The target is a DUF4286 domain-containing protein from Bacteroidota. Its binding site spans a helical stretch, a neighbouring strand and nearby loops, and the binder is a nanobody (VHH).

Target sequence: MIIYNVTTKITNNIHDRWLQWIKEEHIPEVMDTGLFHDFRMCRLLEQDDKEGPTYVIQYYTDTLENYHTYLQEHAPELRQKSYEQFGNQFVAFRTVMQVV

Starting nanobody: QVQLQESGGGLVQAGGSLRLSCTTSGFENSPPPISWFRQAPGEEREFVGAIGWKAKNTDYADSVEGRFTISRDNAKNTFYLQMNSLKTEDTAVYYCARPNNYRGIKYSVSELDVWGQGTQVTVSS

Predicted structure:
Amino acid sequence: MIIYNVTTKITNNIHDRWLQWIKEEHIPEVMDTGLFHDFRMCRLLEQDDKEGPTYVIQYYTDTLENYHTYLQEHAPELRQKSYEQFGNQFVAFRTVMQVV
Amino acid sequence: QVQLQESGGGLVQAGGSLRLSCTTSGFENSPPPISWFRQAPGEEREFVGAIGWKAKNTDYADSVEGRFTISRDNAKNTFYLQMNSLKTEDTAVYYCARPNNYRGIKYSVSELDVWGQGTQVTVSS
């Protein structure tokens, strides 16, 4: 199993709008590519949240090929939509992992 | 445990409208997409329609397209089937169903792992 992991720190001033958008628009759009069969969203605890919280979104798929298809065919458009909504008001860190 | 429960069935006159609900439980996040199927007496289950993770990602059987609309309310963990311009041929038990692992919105009956109990819709002339 392959996990596409997105860690995102959100400033307080965009938090409510970003949280609504991520749950109602962005995650559904990623999932509707058909390349991931499930997801999980968590808030990181025990962080310095004075400037805003940190969330982790994990997308699960069976093959690294599905992840590469996502990166090549879908990620540029979806990342551009994020930029159009929020500009530079969040920082995202992306990793790909294999369950062992 | 993932569970699906249909409700809202009943008796309705031809040309009338009815809204079915499919309430989900056992999910940590927004509920995964579902498909609607129906089964008339003595017939096999037939596809009615499906909805994806985005509300606008929908597909319908030709026999119901333009008359039926599927929607979702993520806050209530509920999917809806709005049935308009009902015909006697629409009389059936209606089911919602999903696969264990999402791969898009198109599935055969054998690919669906979780089914509700069904709700009866009867359309009288």

Residues are numbered sequentially along each chain, with no antibody numbering scheme. In the starting design, the nanobody's CDR1 loop meets target Phe39, CDR2 lies along the target helix around Pro28 and Asp32, and CDR3 reaches target Asp32 and His37. All structures and effects on binding described here come from computational prediction, not from laboratory measurement.

Tyr102→Thr, in CDR3, is expected to leave affinity about the same as in the starting design. The tyrosine hydrogen-bonds to target Asp32, whereas the threonine bonds to the backbone of target His37. One polar contact may simply make up for the other. The substitution is not kept.

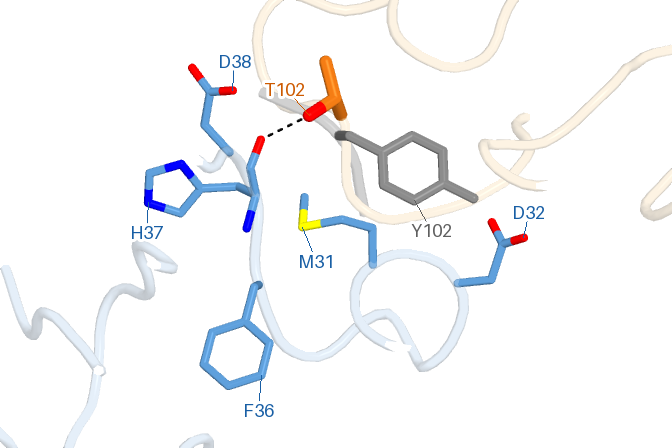
Tyr102→Thr near target Met31, Asp32, Phe36 and His37, with the old side chain in gray, the new one in orange and target residues in blue. Each close-up shows one of several predicted models, with close polar atoms joined by dashes; a bond that most other predictions lack is treated as absent in the text.

Asn57→Trp, in CDR2, is expected to reduce affinity and is dropped. The asparagine rests against target Asp32 and hydrogen-bonds to it. A bulky indole may fit poorly in this polar spot, but the candidate has no reliably predicted pose, so its contacts cannot confirm that.

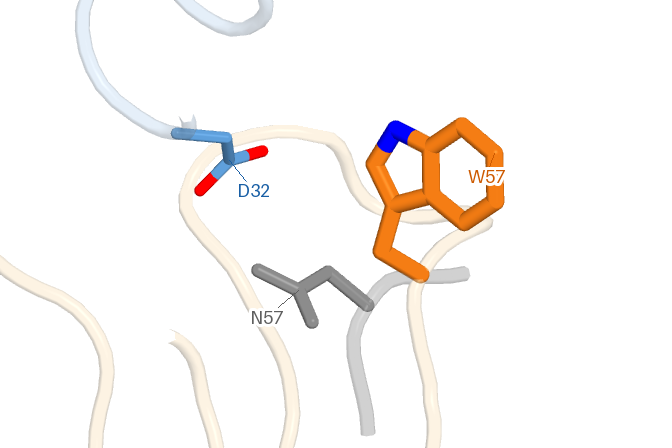
Asn57→Trp beside target Asp32.

With Asn29→Met, in CDR1, little change in affinity is expected. The asparagine touches target Phe39 and hydrogen-bonds to its backbone. Methionine gives up that bond and lies against target Lys23, Phe39 and Met41, so the wider nonpolar contact perhaps only repays the loss. Asn29 stays.

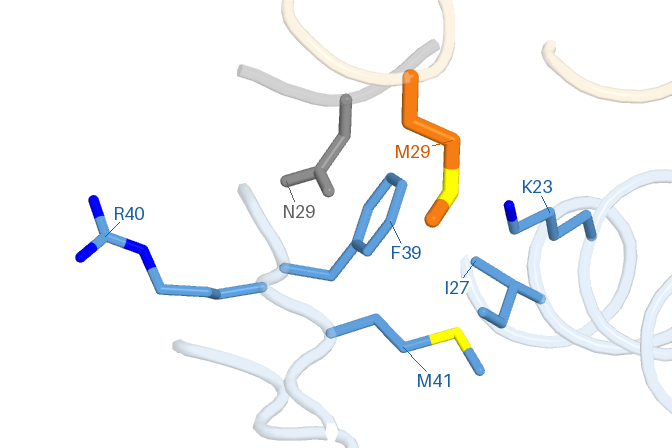
Asn29→Met with target Lys23, Ile27, Phe39, Arg40 and Met41.

Asn101→Tyr, in CDR3, is predicted to be roughly neutral and is set aside. Both side chains lean on target His37, and the tyrosine also reaches target Asp62 with a hydrogen bond. An extra bond on a protein surface often adds little, because both partners must give up bonds to water to form it.

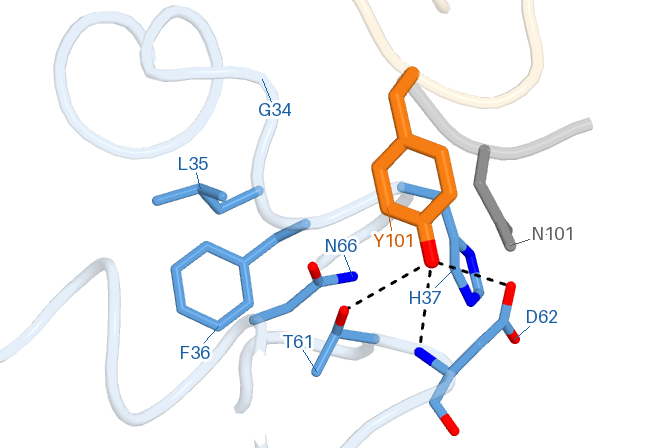
Asn101→Tyr near target Phe36, His37 and Asp62, with the old binder superimposed on the new pose.

Affinity is expected to hold steady with Lys54→Arg, in CDR2. Either residue contacts target Pro28 and Glu29 and uses its own backbone to hydrogen-bond to target Asp32. The lysine forms a salt bridge with target Glu25, while the arginine settles against Asp32 and pairs with that instead. This looks like an even exchange of acidic partners, and Lys54 remains.

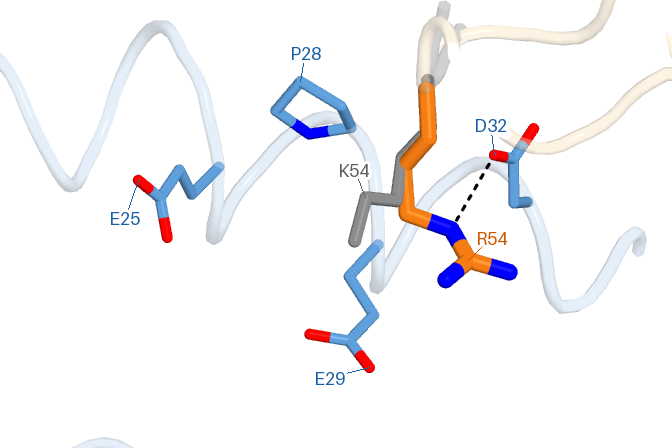
Lys54→Arg among target Glu25, Pro28, Glu29 and Asp32.

Asn29→Leu makes no clear difference to predicted affinity. Leucine loses the asparagine's hydrogen bond to the backbone of target Phe39 and sits against target Lys23 and Phe39. As with methionine, a nonpolar side chain seems acceptable here without being an advantage, and it is not adopted.

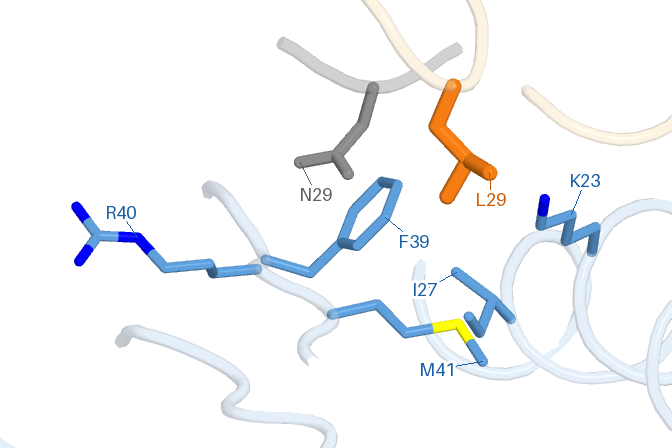
Asn29→Leu with target Lys23, Ile27, Phe39, Arg40 and Met41.

The candidate with Arg103→Leu, in CDR3, is expected to bind about as well as the starting design. The arginine only grazes target Gly34, whereas leucine makes fuller contact with target Gly34 and Leu35. Next door, however, binder Tyr102 loses its hydrogen bond to target Asp32. With no net benefit, Arg103 is retained.

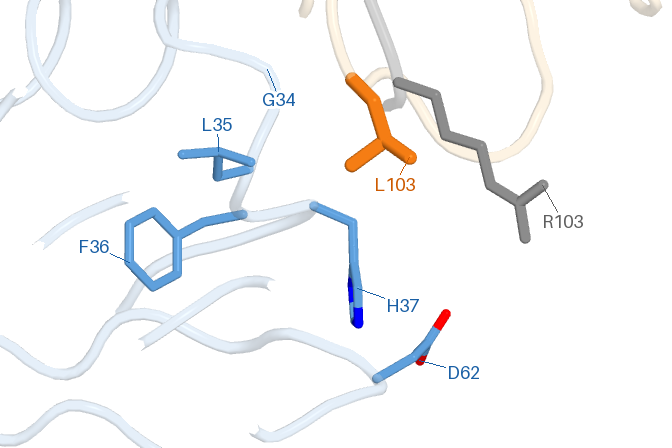
Arg103→Leu beside target Gly34, Leu35, Phe36, His37 and Asp62.

Tyr102→Phe leaves expected affinity essentially unchanged and is not taken up. Removing the hydroxyl removes the hydrogen bond to target Asp32, and the remaining ring only brushes target Met31, Asp32, Phe36 and His37. This suggests that the tyrosine's bond contributes little.

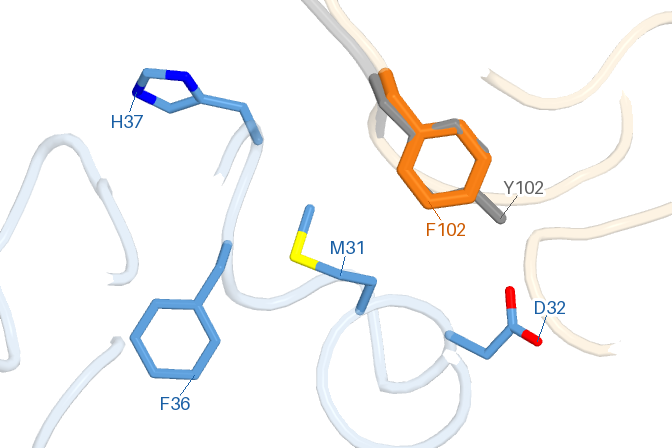
Tyr102→Phe near target Met31, Asp32, Phe36 and His37.

No real shift in affinity is expected from Ser30→Asp, in CDR1. Neither serine nor aspartate makes lasting contact with the target. Binder Trp53 stops resting against target Asp32, apparently at little cost. The starting design is still the best design so far.

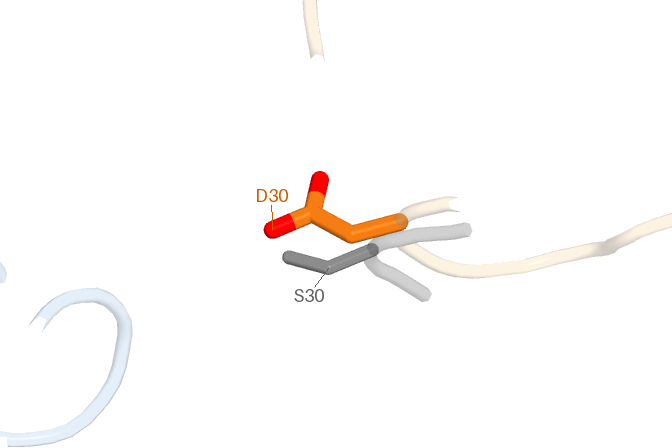
Ser30→Asp, with no target residue close enough to be drawn.

Asn101→Thr is expected neither to enhance nor to reduce affinity. The asparagine lies against target His37, which the threonine scarcely reaches. That contact alone therefore seems to be worth little, and the substitution is left out.

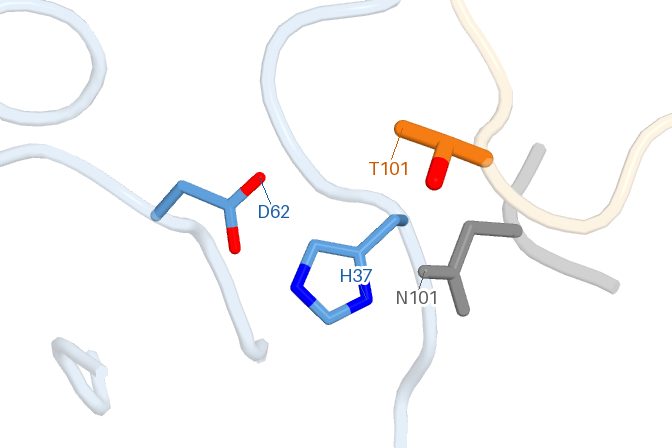
Asn101→Thr with target His37 and Asp62.

Asn101→Arg is expected to enhance affinity. Arginine preserves the asparagine's contact with target His37 and adds a salt bridge to target Asp62. Tyrosine reaches the same aspartate with a neutral hydrogen bond and brings no gain, so the likely advantage is a positive charge on a side chain long enough to meet the carboxylate. This candidate becomes the best design so far, and Arg101 is carried forward.

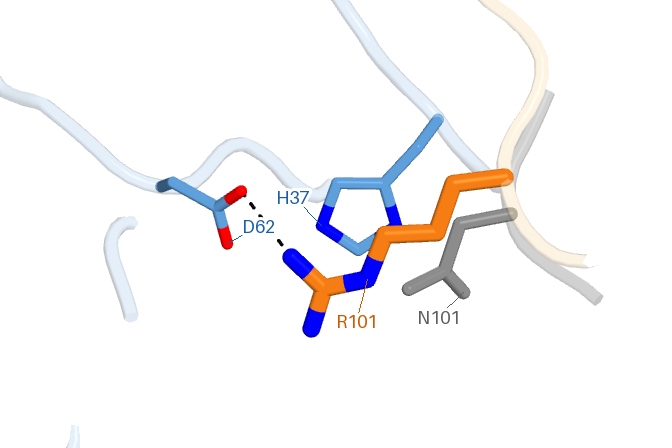
Asn101→Arg with target His37 and Asp62.

Added to the Arg101 design, Arg103→Trp has little predicted effect on affinity. In place of the arginine's glancing touch on target Gly34, the indole spreads over target Leu35, Phe36, His37 and Asp62. The contacts do not explain why so much added surface brings no benefit. Arg103 stays.

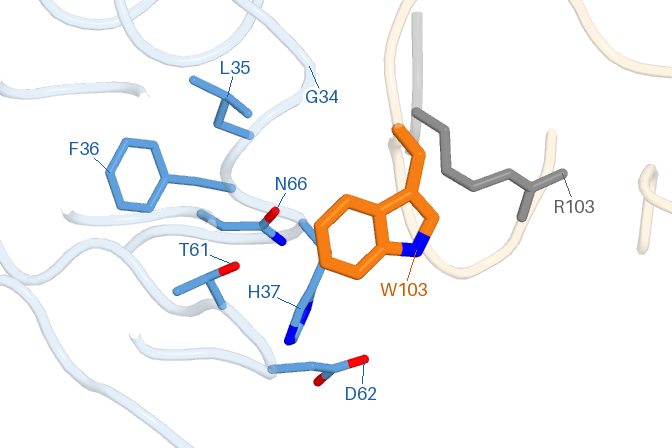
Arg103→Trp near target Gly34, Leu35, Phe36, His37 and Asp62.

Ser30→Leu is expected to enhance affinity over the Arg101 design. Where serine has no stable partner, leucine nestles among target Lys23, Pro28 and Phe39, between the helix and the strand. The two rings and the hydrocarbon stem of the lysine offer a nonpolar surface, which plausibly explains why leucine helps where aspartate does not. Binder Asn29 also gains contact with target Met41 and a hydrogen bond to its backbone, and binder Tyr102 comes to rest on target His37. The best design so far now carries Leu30 and Arg101.

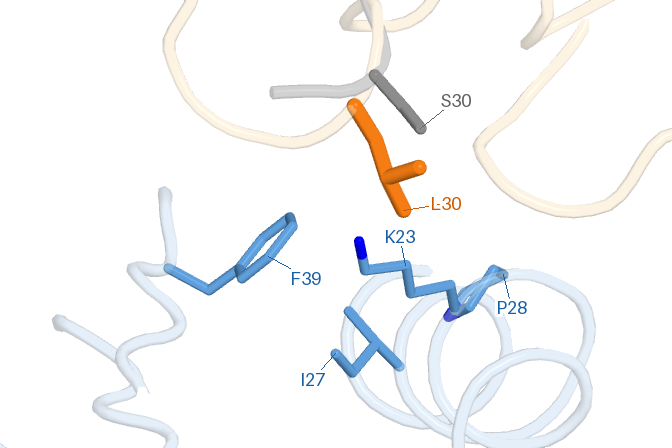
Ser30→Leu among target Lys23, Ile27, Pro28 and Phe39.

Together, Asn57→Leu/Arg101→Ser are expected to reduce affinity. Leucine still touches target Asp32 but cannot form the asparagine's hydrogen bond. Serine loses the arginine's salt bridge to target Asp62 and hardly meets target His37. Elsewhere, binder Lys54 no longer lies against Asp32, and binder Arg103 takes over the pairing with Asp62 without rescuing the candidate. Each substitution removes a polar interaction, so either or both could be responsible. Neither is kept.

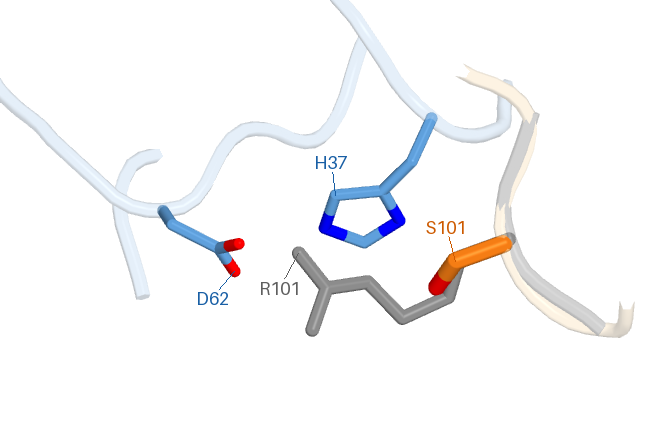
Arg101→Ser with target His37 and Asp62.

For Leu30→Phe/Tyr102→Lys, the expectation is reduced affinity. Phenylalanine keeps the leucine's contacts with target Lys23 and Phe39 but misses Pro28. Lysine lacks the tyrosine's hydrogen bond to target Asp32 and only skims target His37. Binder Asn29 also loses its hold on target Met41, and binder Lys54 no longer rests against Asp32. A rigid ring may fit the leucine's niche poorly, though its effect cannot be separated from that of the lysine. The pair is discarded.

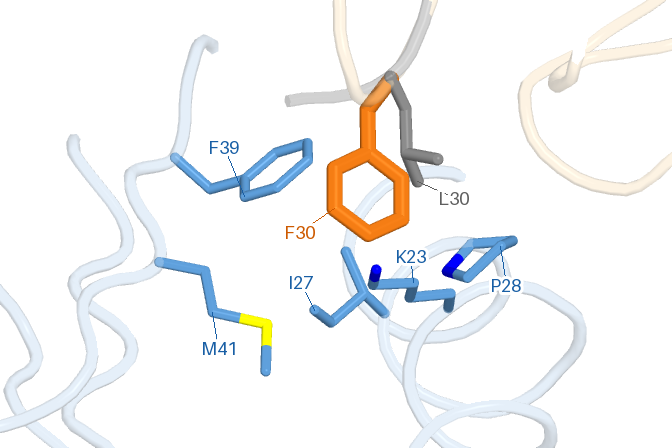
Leu30→Phe among target Lys23, Ile27, Pro28, Phe39 and Met41.

Leu30→Tyr is expected to reduce affinity. Tyrosine touches target Pro28 and hydrogen-bonds to the backbone of target Lys23, but gives up the leucine's close fit against Lys23 and Phe39. As in the phenylalanine candidate, binder Asn29 loses both its contact with target Met41 and its bond to that backbone. An aromatic ring at position 30 may be too large to let CDR1 settle against the strand. Leu30 is retained.

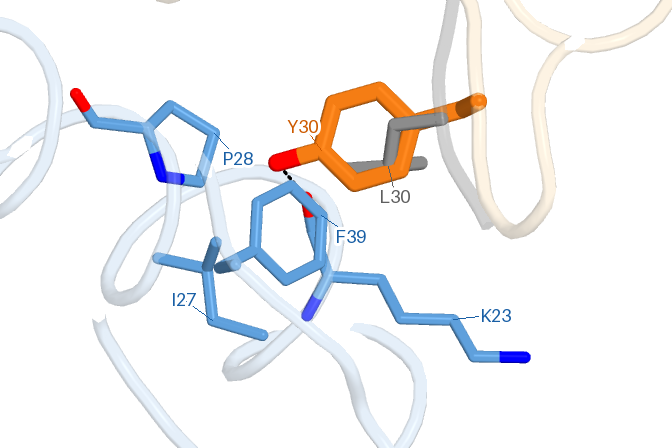
Leu30→Tyr among target Lys23, Ile27, Pro28 and Phe39.

The pair Asn29→Tyr/Lys54→Ser is expected to enhance affinity, and both substitutions are kept. Tyrosine gives up the asparagine's hydrogen bond to the backbone of target Met41, but maintains contact with Phe39 and Met41 and extends it to target Lys23. Serine sheds the lysine's side-chain contacts with target Pro28, Glu29 and Asp32, while its backbone still hydrogen-bonds to Asp32. Binder Tyr102 loses its own bond to that aspartate. The broad ring of Tyr29 may cover the largely nonpolar patch well, but neither substitution is tested alone, so the gain belongs to the pair.

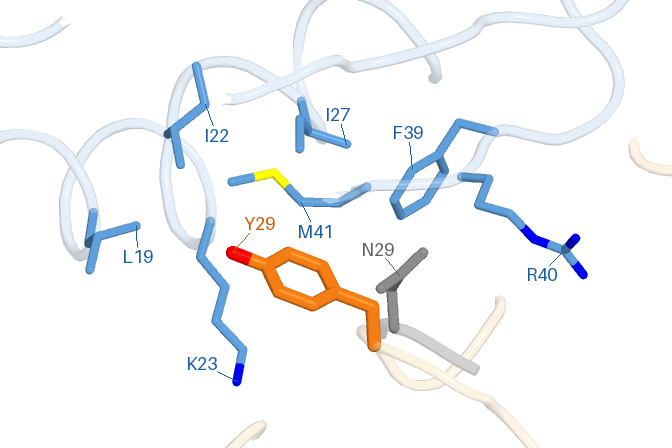
Asn29→Tyr with target Leu19, Ile22, Lys23, Ile27, Phe39 and Met41.

This candidate is the best design overall. It differs from the start by Asn29→Tyr/Ser30→Leu/Lys54→Ser/Asn101→Arg, a combination expected to enhance affinity greatly, and its interface is predicted with confidence.

Final nanobody: QVQLQESGGGLVQAGGSLRLSCTTSGFEYLPPPISWFRQAPGEEREFVGAIGWSAKNTDYADSVEGRFTISRDNAKNTFYLQMNSLKTEDTAVYYCARPNRYRGIKYSVSELDVWGQGTQVTVSS

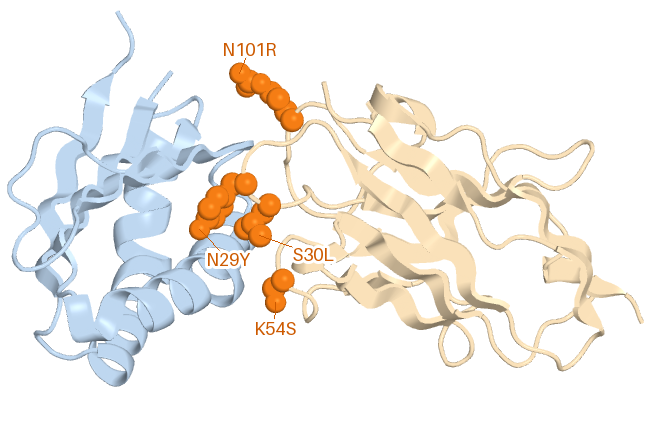
The whole final complex, with the target in pale blue, the binder in pale orange and the side chains that differ from the start as orange spheres.

Against this target, the predictions favor a binder that covers the nonpolar surface between helix and strand and meets the surrounding charges with suitable partners. Target Phe39 is central, contacted by binder Tyr29, Leu30 and Trp53. Position 30 does best with leucine, a branched aliphatic side chain that in the final design also meets target Lys23, Ile27 and Pro28. Position 29 accepts several side chains, with tyrosine favored in combination with serine at 54, a position whose constant feature is its backbone bond to target Asp32.

Around this core, the predictions favor a long, positively charged side chain at binder position 101 to pair with target Asp62, and a small hydrogen-bonding one at 57, asparagine, to meet target Asp32. The final model also places binder Trp53 against target Pro28 and Met31, pairs binder Glu28 with target Arg40, and bonds the binder's framework Asn74 to target Glu24, although no candidate tests these positions.

The predictions argue against aromatic or small polar residues at binder position 30, hydrophobic replacements for Asn57, and giving up the charge at 101. Single substitutions at 102 and 103 rearrange contacts without changing expected affinity, so added contact there is not by itself a reason to prefer a design.